# Side-Chain Changes in a Nanobody Against a Helix-Turn-Helix Regulator

Our target was a helix-turn-helix transcriptional regulator from Enterobacteriaceae.

Target sequence: MNNKKETCYIKAHIERHDITVHVWISASLTEAECSVLELLLKGYNITQISKSRFRSIKTVSFQKYKIYKKLGIHNDITFWVDISLSPYVRIKFSGKDSTFKKCILPCPNYISMQ

Starting nanobody, numbered sequentially along the chain: QVQLQESGGGLVQPGSSLRLSCAASGFTFEDYGMHWVRQAPGKGPEWVSSIVYDGGFINYATSVKGRFSISRDNPSKTLYLQMNSLRPEDSAVYYCARGSFYILSYRPSKYKYRGQGTQVTVSS

All structures were computed, and the effect of each change was inferred from those predictions rather than measured.

## Y102W

We begin in the nanobody's CDR3 with Y102W, which was predicted to be strongly deleterious relative to the starting design. The tyrosine had rested against target I10, E31, C34, S35 and E38, with a hydrogen bond to E38 and backbone hydrogen bonds to Y9 and E31. With tryptophan, the binder could not be placed reliably. The larger ring, lacking the hydroxyl, probably suited this site poorly. The starting design remained the current lead.

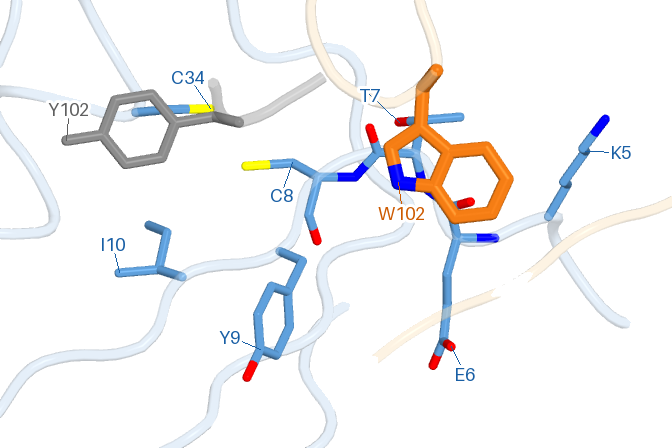
Binder change Y102W is shown with the old side chain in gray, the new one in orange, and target residues including Y9, I10 and C34 in blue. In every panel, a dashed line is a polar contact in that particular model; the text goes by what most predictions agree on, which may be fewer bonds.

## N59P

Over in CDR2, N59P was predicted to weaken binding greatly. The asparagine had only grazed target E6, so contacts did little to explain why the prediction gave no dependable complex. Proline restricts the backbone and removes an amide hydrogen, and it may have disturbed the nanobody's own shape.

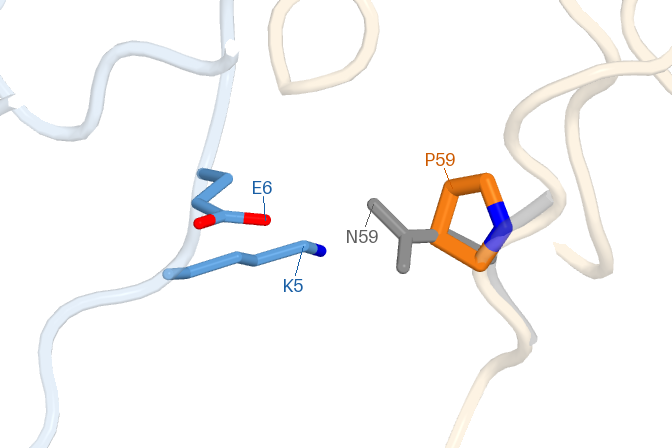
Binder change N59P is shown with target K5 and E6.

## D54Q

For D54Q, also in CDR2, the predicted effect was strongly negative. The aspartate had formed a salt bridge with target K11, whereas the glutamine design had no well-defined position on the target. Glutamine is both neutral and longer, so either difference could have mattered.

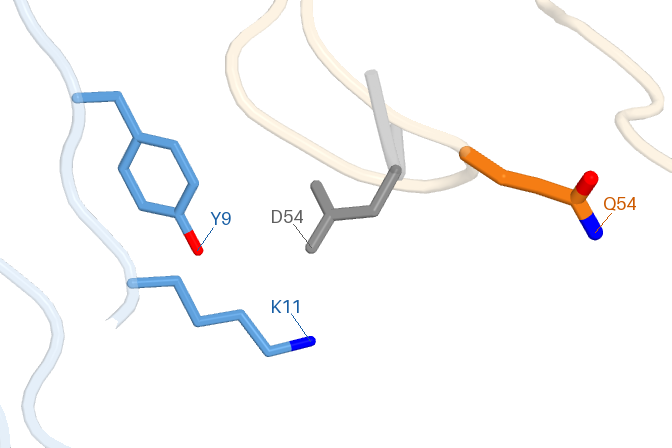
Binder change D54Q appears beside target Y9 and K11.

## I103T

Back in CDR3, I103T was predicted to be very damaging. The isoleucine had lain against target C8 and E31, with a backbone hydrogen bond to E31. Threonine kept the branched shape, yet no convincing complex emerged, suggesting that the site needed more nonpolar bulk. The starting design was still the current lead.

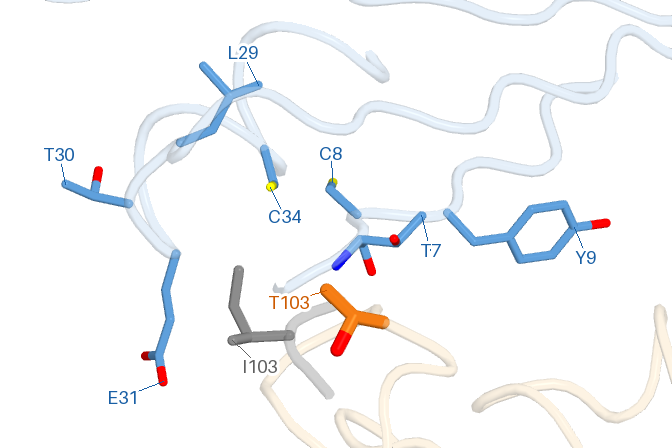
Binder change I103T is shown among target residues including C8, T30, E31 and C34.

## Y106D

Further along CDR3, Y106D was predicted to be beneficial, and this design became the current lead. The tyrosine had made no consistent contact with the target. The aspartate settled against target K4 and K5 and hydrogen-bonded to the K5 backbone, including a bond between the two main chains. A small acidic residue plausibly suited those two lysines.

Elsewhere, binder F57 traded its contact with target E6 for one with T7, and binder I103 gained contacts with target E6 and T30.

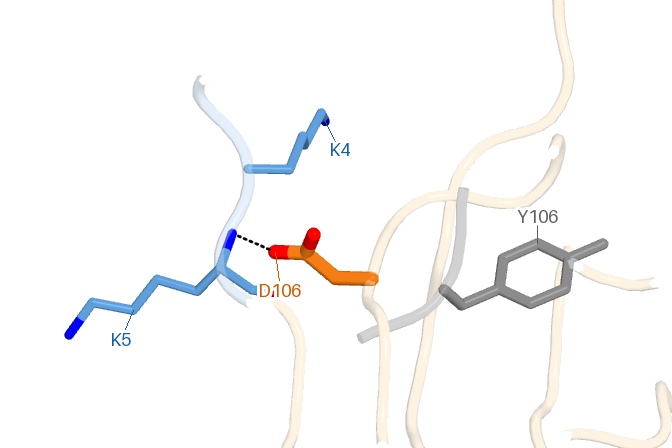
Binder change Y106D is shown with target K4 and K5.

## L104S

With D106 carried forward, the CDR3 change L104S was predicted to be highly deleterious. The leucine had shared a main-chain hydrogen bond with target T7, and the serine design could not be docked with confidence. Serine can make that same bond, so the contact alone did not explain the result. Perhaps the leucine side chain helped hold the loop in shape.

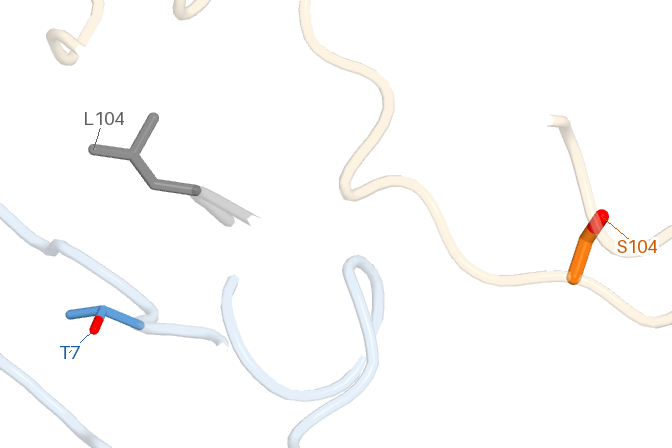
Binder change L104S appears next to target T7.

## I103S

One position earlier, I103S was predicted to weaken binding severely. In the current lead, this isoleucine touched target E6, T30, E31 and C34 and kept its backbone bond to E31. Serine left the binder's placement uncertain. Put that beside the threonine result, and the likely lesson is that small polar residues could not replace the isoleucine's hydrophobic surface.

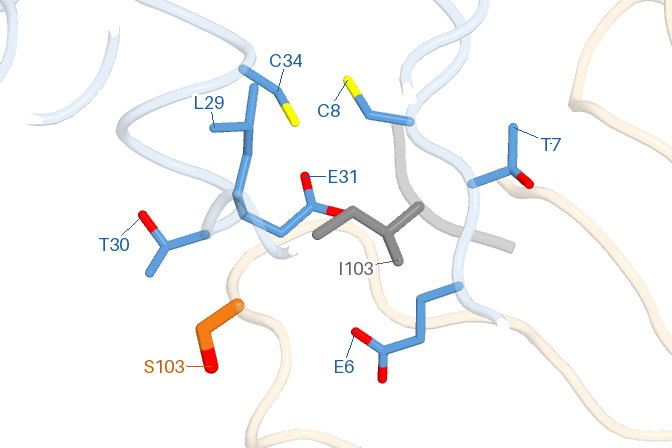
Binder change I103S is shown with target residues including E6, T30, E31 and C34.

## D54E

What about a different acid in CDR2? D54E was predicted to be very damaging. Where aspartate had paired with target K11, glutamate yielded no trustworthy arrangement of the two proteins, so negative charge alone was apparently not enough. Glutamate and glutamine are each one carbon longer than aspartate, which pointed to reach as a shared problem.

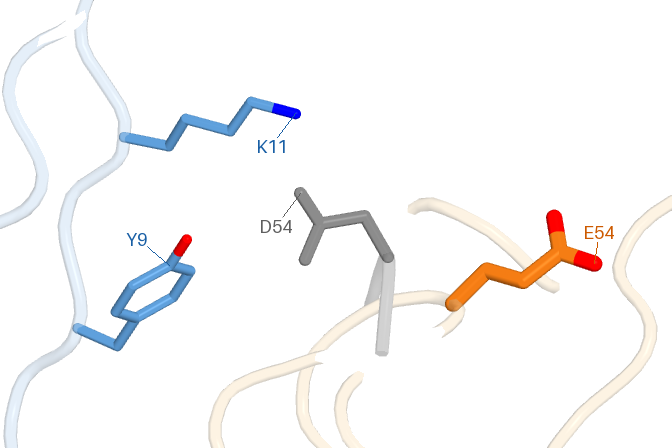
Binder change D54E is drawn with target Y9 and K11.

## R107D

The next design reversed a charge in CDR3 with R107D. Its predicted effect was strongly positive, and it took over as the current lead. Both arginine and aspartate lay against target K4, and binder S105 actually lost a hydrogen bond to target E6, so no new contact accounted for the gain. Electrostatics offered a likely reason: a positive charge beside the target's K4 and K5 had become a negative one.

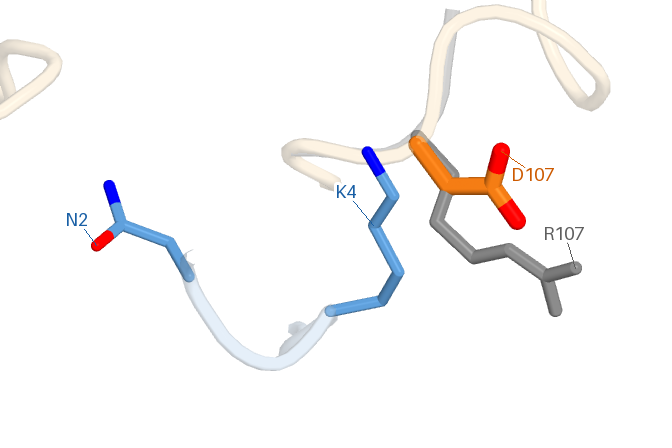
Binder change R107D is shown with target N2 and K4.

## Y102Q

On the background of D106 and D107, Y102Q was predicted to be strongly deleterious. Glutamine kept the main-chain bond to target Y9, a hydrogen bond to E38 and contact with C34. It lost the tyrosine's packing against target I10, E31, S35 and E38, and binder positions 102 and 103 both lost their backbone bonds to E31.

Notice that bonding to E38 was not sufficient. Together with the tryptophan result, this suggested a need for a ring of just about tyrosine's size.

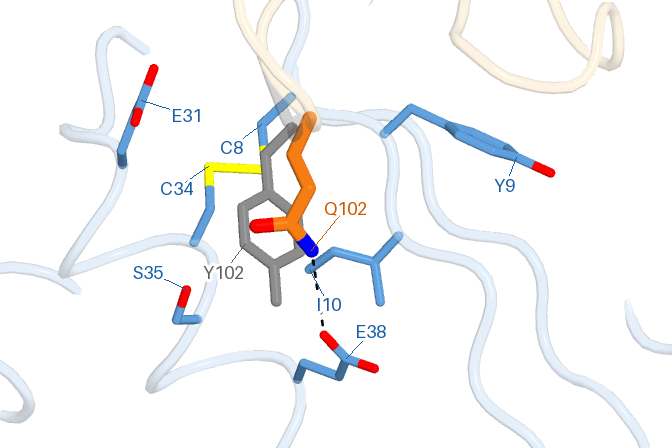
Binder change Y102Q appears among target residues including Y9, I10, E31, C34, S35 and E38.

## D106Y

Restoring the original CDR3 tyrosine with D106Y was predicted to weaken binding sharply. The tyrosine touched target K5 and hydrogen-bonded to the E6 backbone, but gave up the aspartate's contact with K4 and its bonds to the K5 backbone. Binder F57 went from target T7 back to E6, while binder I103 and S105 lost contact with E6. The comparison had now favored aspartate in both directions, and D106 stayed.

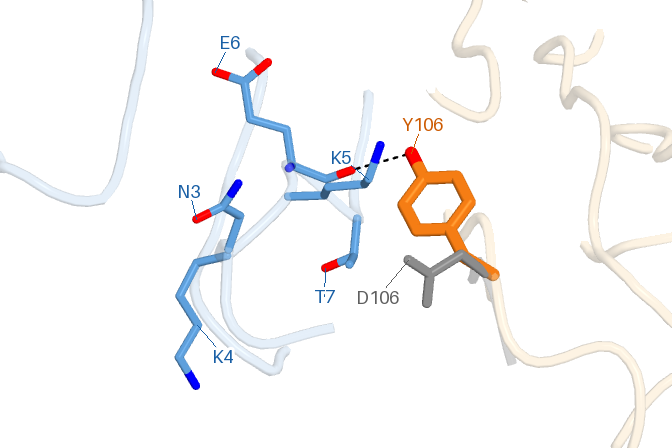
Binder change D106Y is shown along target residues N3 through T7.

## V52S

Returning to CDR2, we come to V52S, which was predicted to be advantageous and was carried into the current lead. Serine touched target Y9, as valine had. The difference lay nearby, where binder D54 now pressed against Y9 and hydrogen-bonded to it. The smaller, more polar side chain may have let that aspartate and the target tyrosine come together.

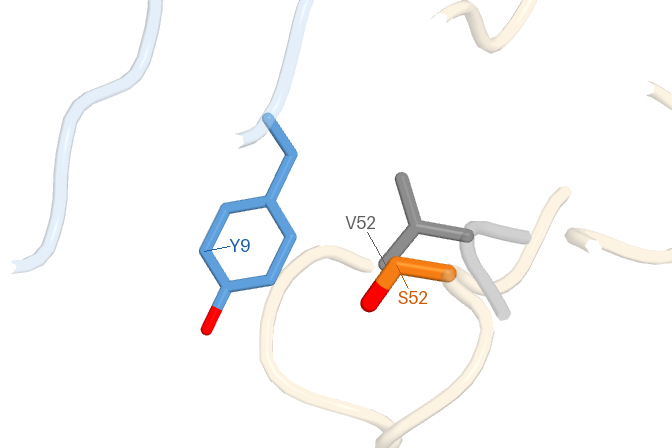
Binder change V52S is drawn beside target Y9.

## S52Y

At the same position, S52Y had a strongly negative predicted effect. The tyrosine kept contact with target Y9 and even added a hydrogen bond to its backbone. However, the binder shifted on the target, its Y53 lost contact with Y9, and its D54 lost both packing and hydrogen bonding there. The large ring seemed to have gained its bond at its neighbors' expense.

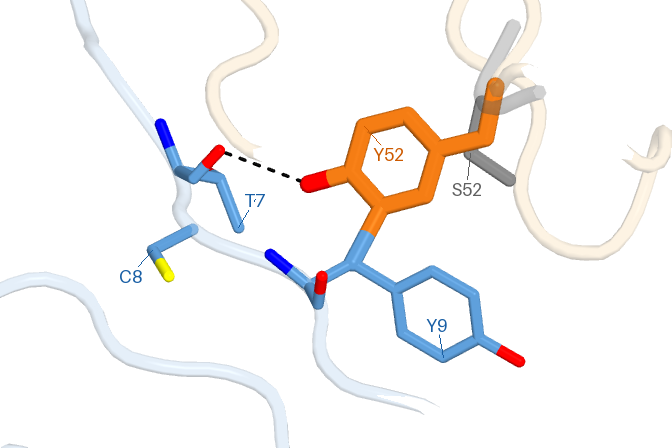
Binder change S52Y is shown with target T7, C8 and Y9.

## S52L

An aliphatic option, S52L, was predicted to be highly damaging compared with serine. Leucine still touched target Y9, but binder D54 and F57 lost their contacts with that residue. New interactions of binder I103 with target C8, and binder S105 with target E6, did not compensate. Serine, the smallest residue tried here, was retained, and it probably did best by leaving room around Y9.

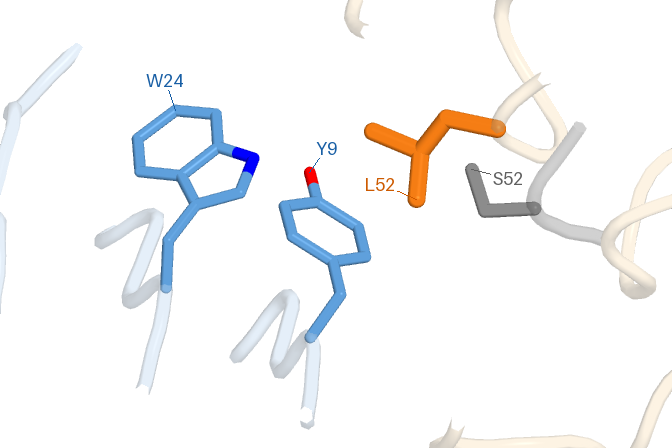
Binder change S52L appears with target Y9 and W24.

## F57N

Still in CDR2, F57N was predicted to weaken binding substantially. The phenylalanine had nestled against target T7, Y9 and W24, and with asparagine the prediction settled on no clear binding mode. A short polar amide was presumably a poor substitute for a broad ring next to two aromatic residues.

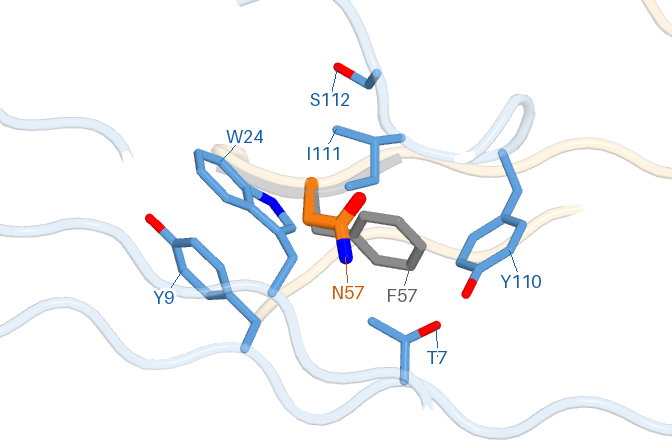
Binder change F57N is shown with target residues including T7, Y9 and W24.

## K110V

For K110V, toward the end of CDR3, the predicted effect was strongly negative. The lysine had made a salt bridge with target E6. Valine has neither the charge nor the reach for that, which may be why no reliable complex was obtained. The charge favored in this loop thus seemed to depend on each position's local partner.

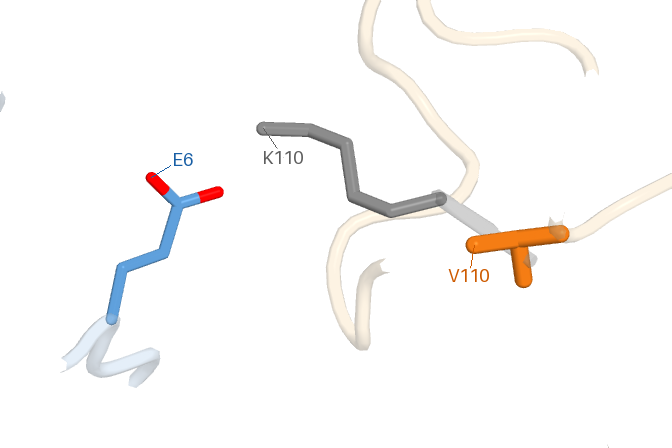
Binder change K110V is drawn with target E6.

## F57D

Placing an acid in CDR2 with F57D was predicted to be severely deleterious, leaving the current lead unchanged. The ring that had met target T7, Y9 and W24 was gone, and the binder's position became uncertain. Because neutral asparagine had also fared badly, loss of the ring was a simpler explanation than the added charge.

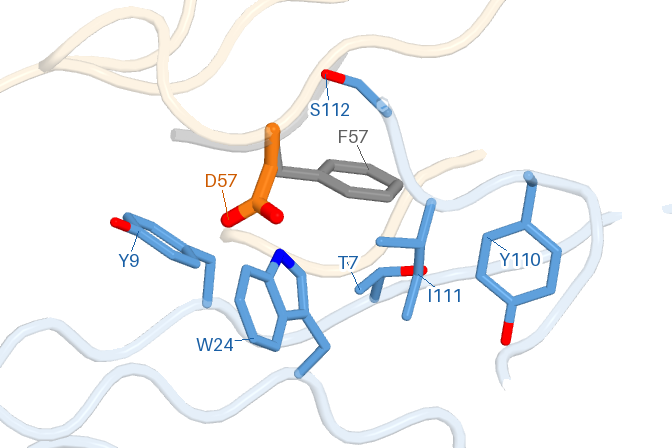
Binder change F57D appears among target residues including T7, Y9 and W24.

## The design with V52S, Y106D and R107D

The best design overall carried V52S, Y106D and R107D. Together, these changes were predicted to strengthen binding greatly over the starting design, and the interface was modelled with confidence.

Final nanobody sequence: QVQLQESGGGLVQPGSSLRLSCAASGFTFEDYGMHWVRQAPGKGPEWVSSISYDGGFINYATSVKGRFSISRDNPSKTLYLQMNSLRPEDSAVYYCARGSFYILSDDPSKYKYRGQGTQVTVSS

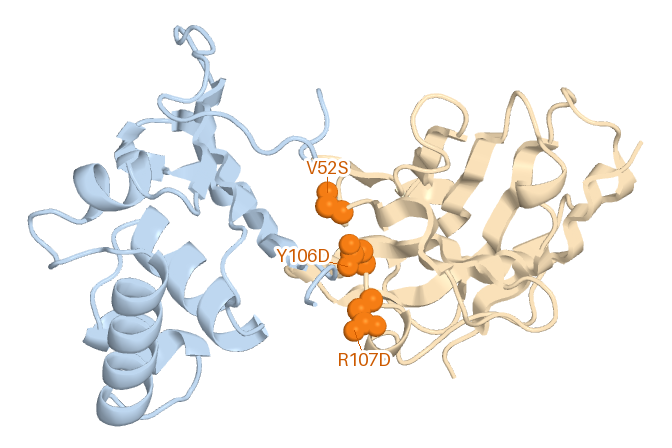
The whole final complex is shown with the target in pale blue, the binder in pale orange, and the side chains from V52S, Y106D and R107D as orange spheres.

So what did this target want from a binder? The predictions favored a CDR3 whose main chain paired with the target's, joining binder positions 102, 104 and 106 to target Y9, T7 and K5. Tyrosine at binder 102 spanned that strand and the helix bearing target E31 through E38, with hydrophobic isoleucine beside it at 103. Leucine was preferred to serine at 104. Charges did best when matched locally, with aspartates at binder 106 and 107 near target K4 and K5, and lysine at binder 110 opposite target E6.

In CDR2, the predictions favored a close fit around target Y9: a small serine at binder 52, a short aspartate at 54 that also reached target K11, and a phenylalanine ring at 57 that also met target T7 and W24.

On the binder, they argued against bulk at 52, longer side chains at 54, proline at 59, tryptophan or glutamine at 102, and small polar residues at 57, 103 or 104. They likewise disfavored tyrosine at 106, arginine at 107 and giving up the lysine at 110.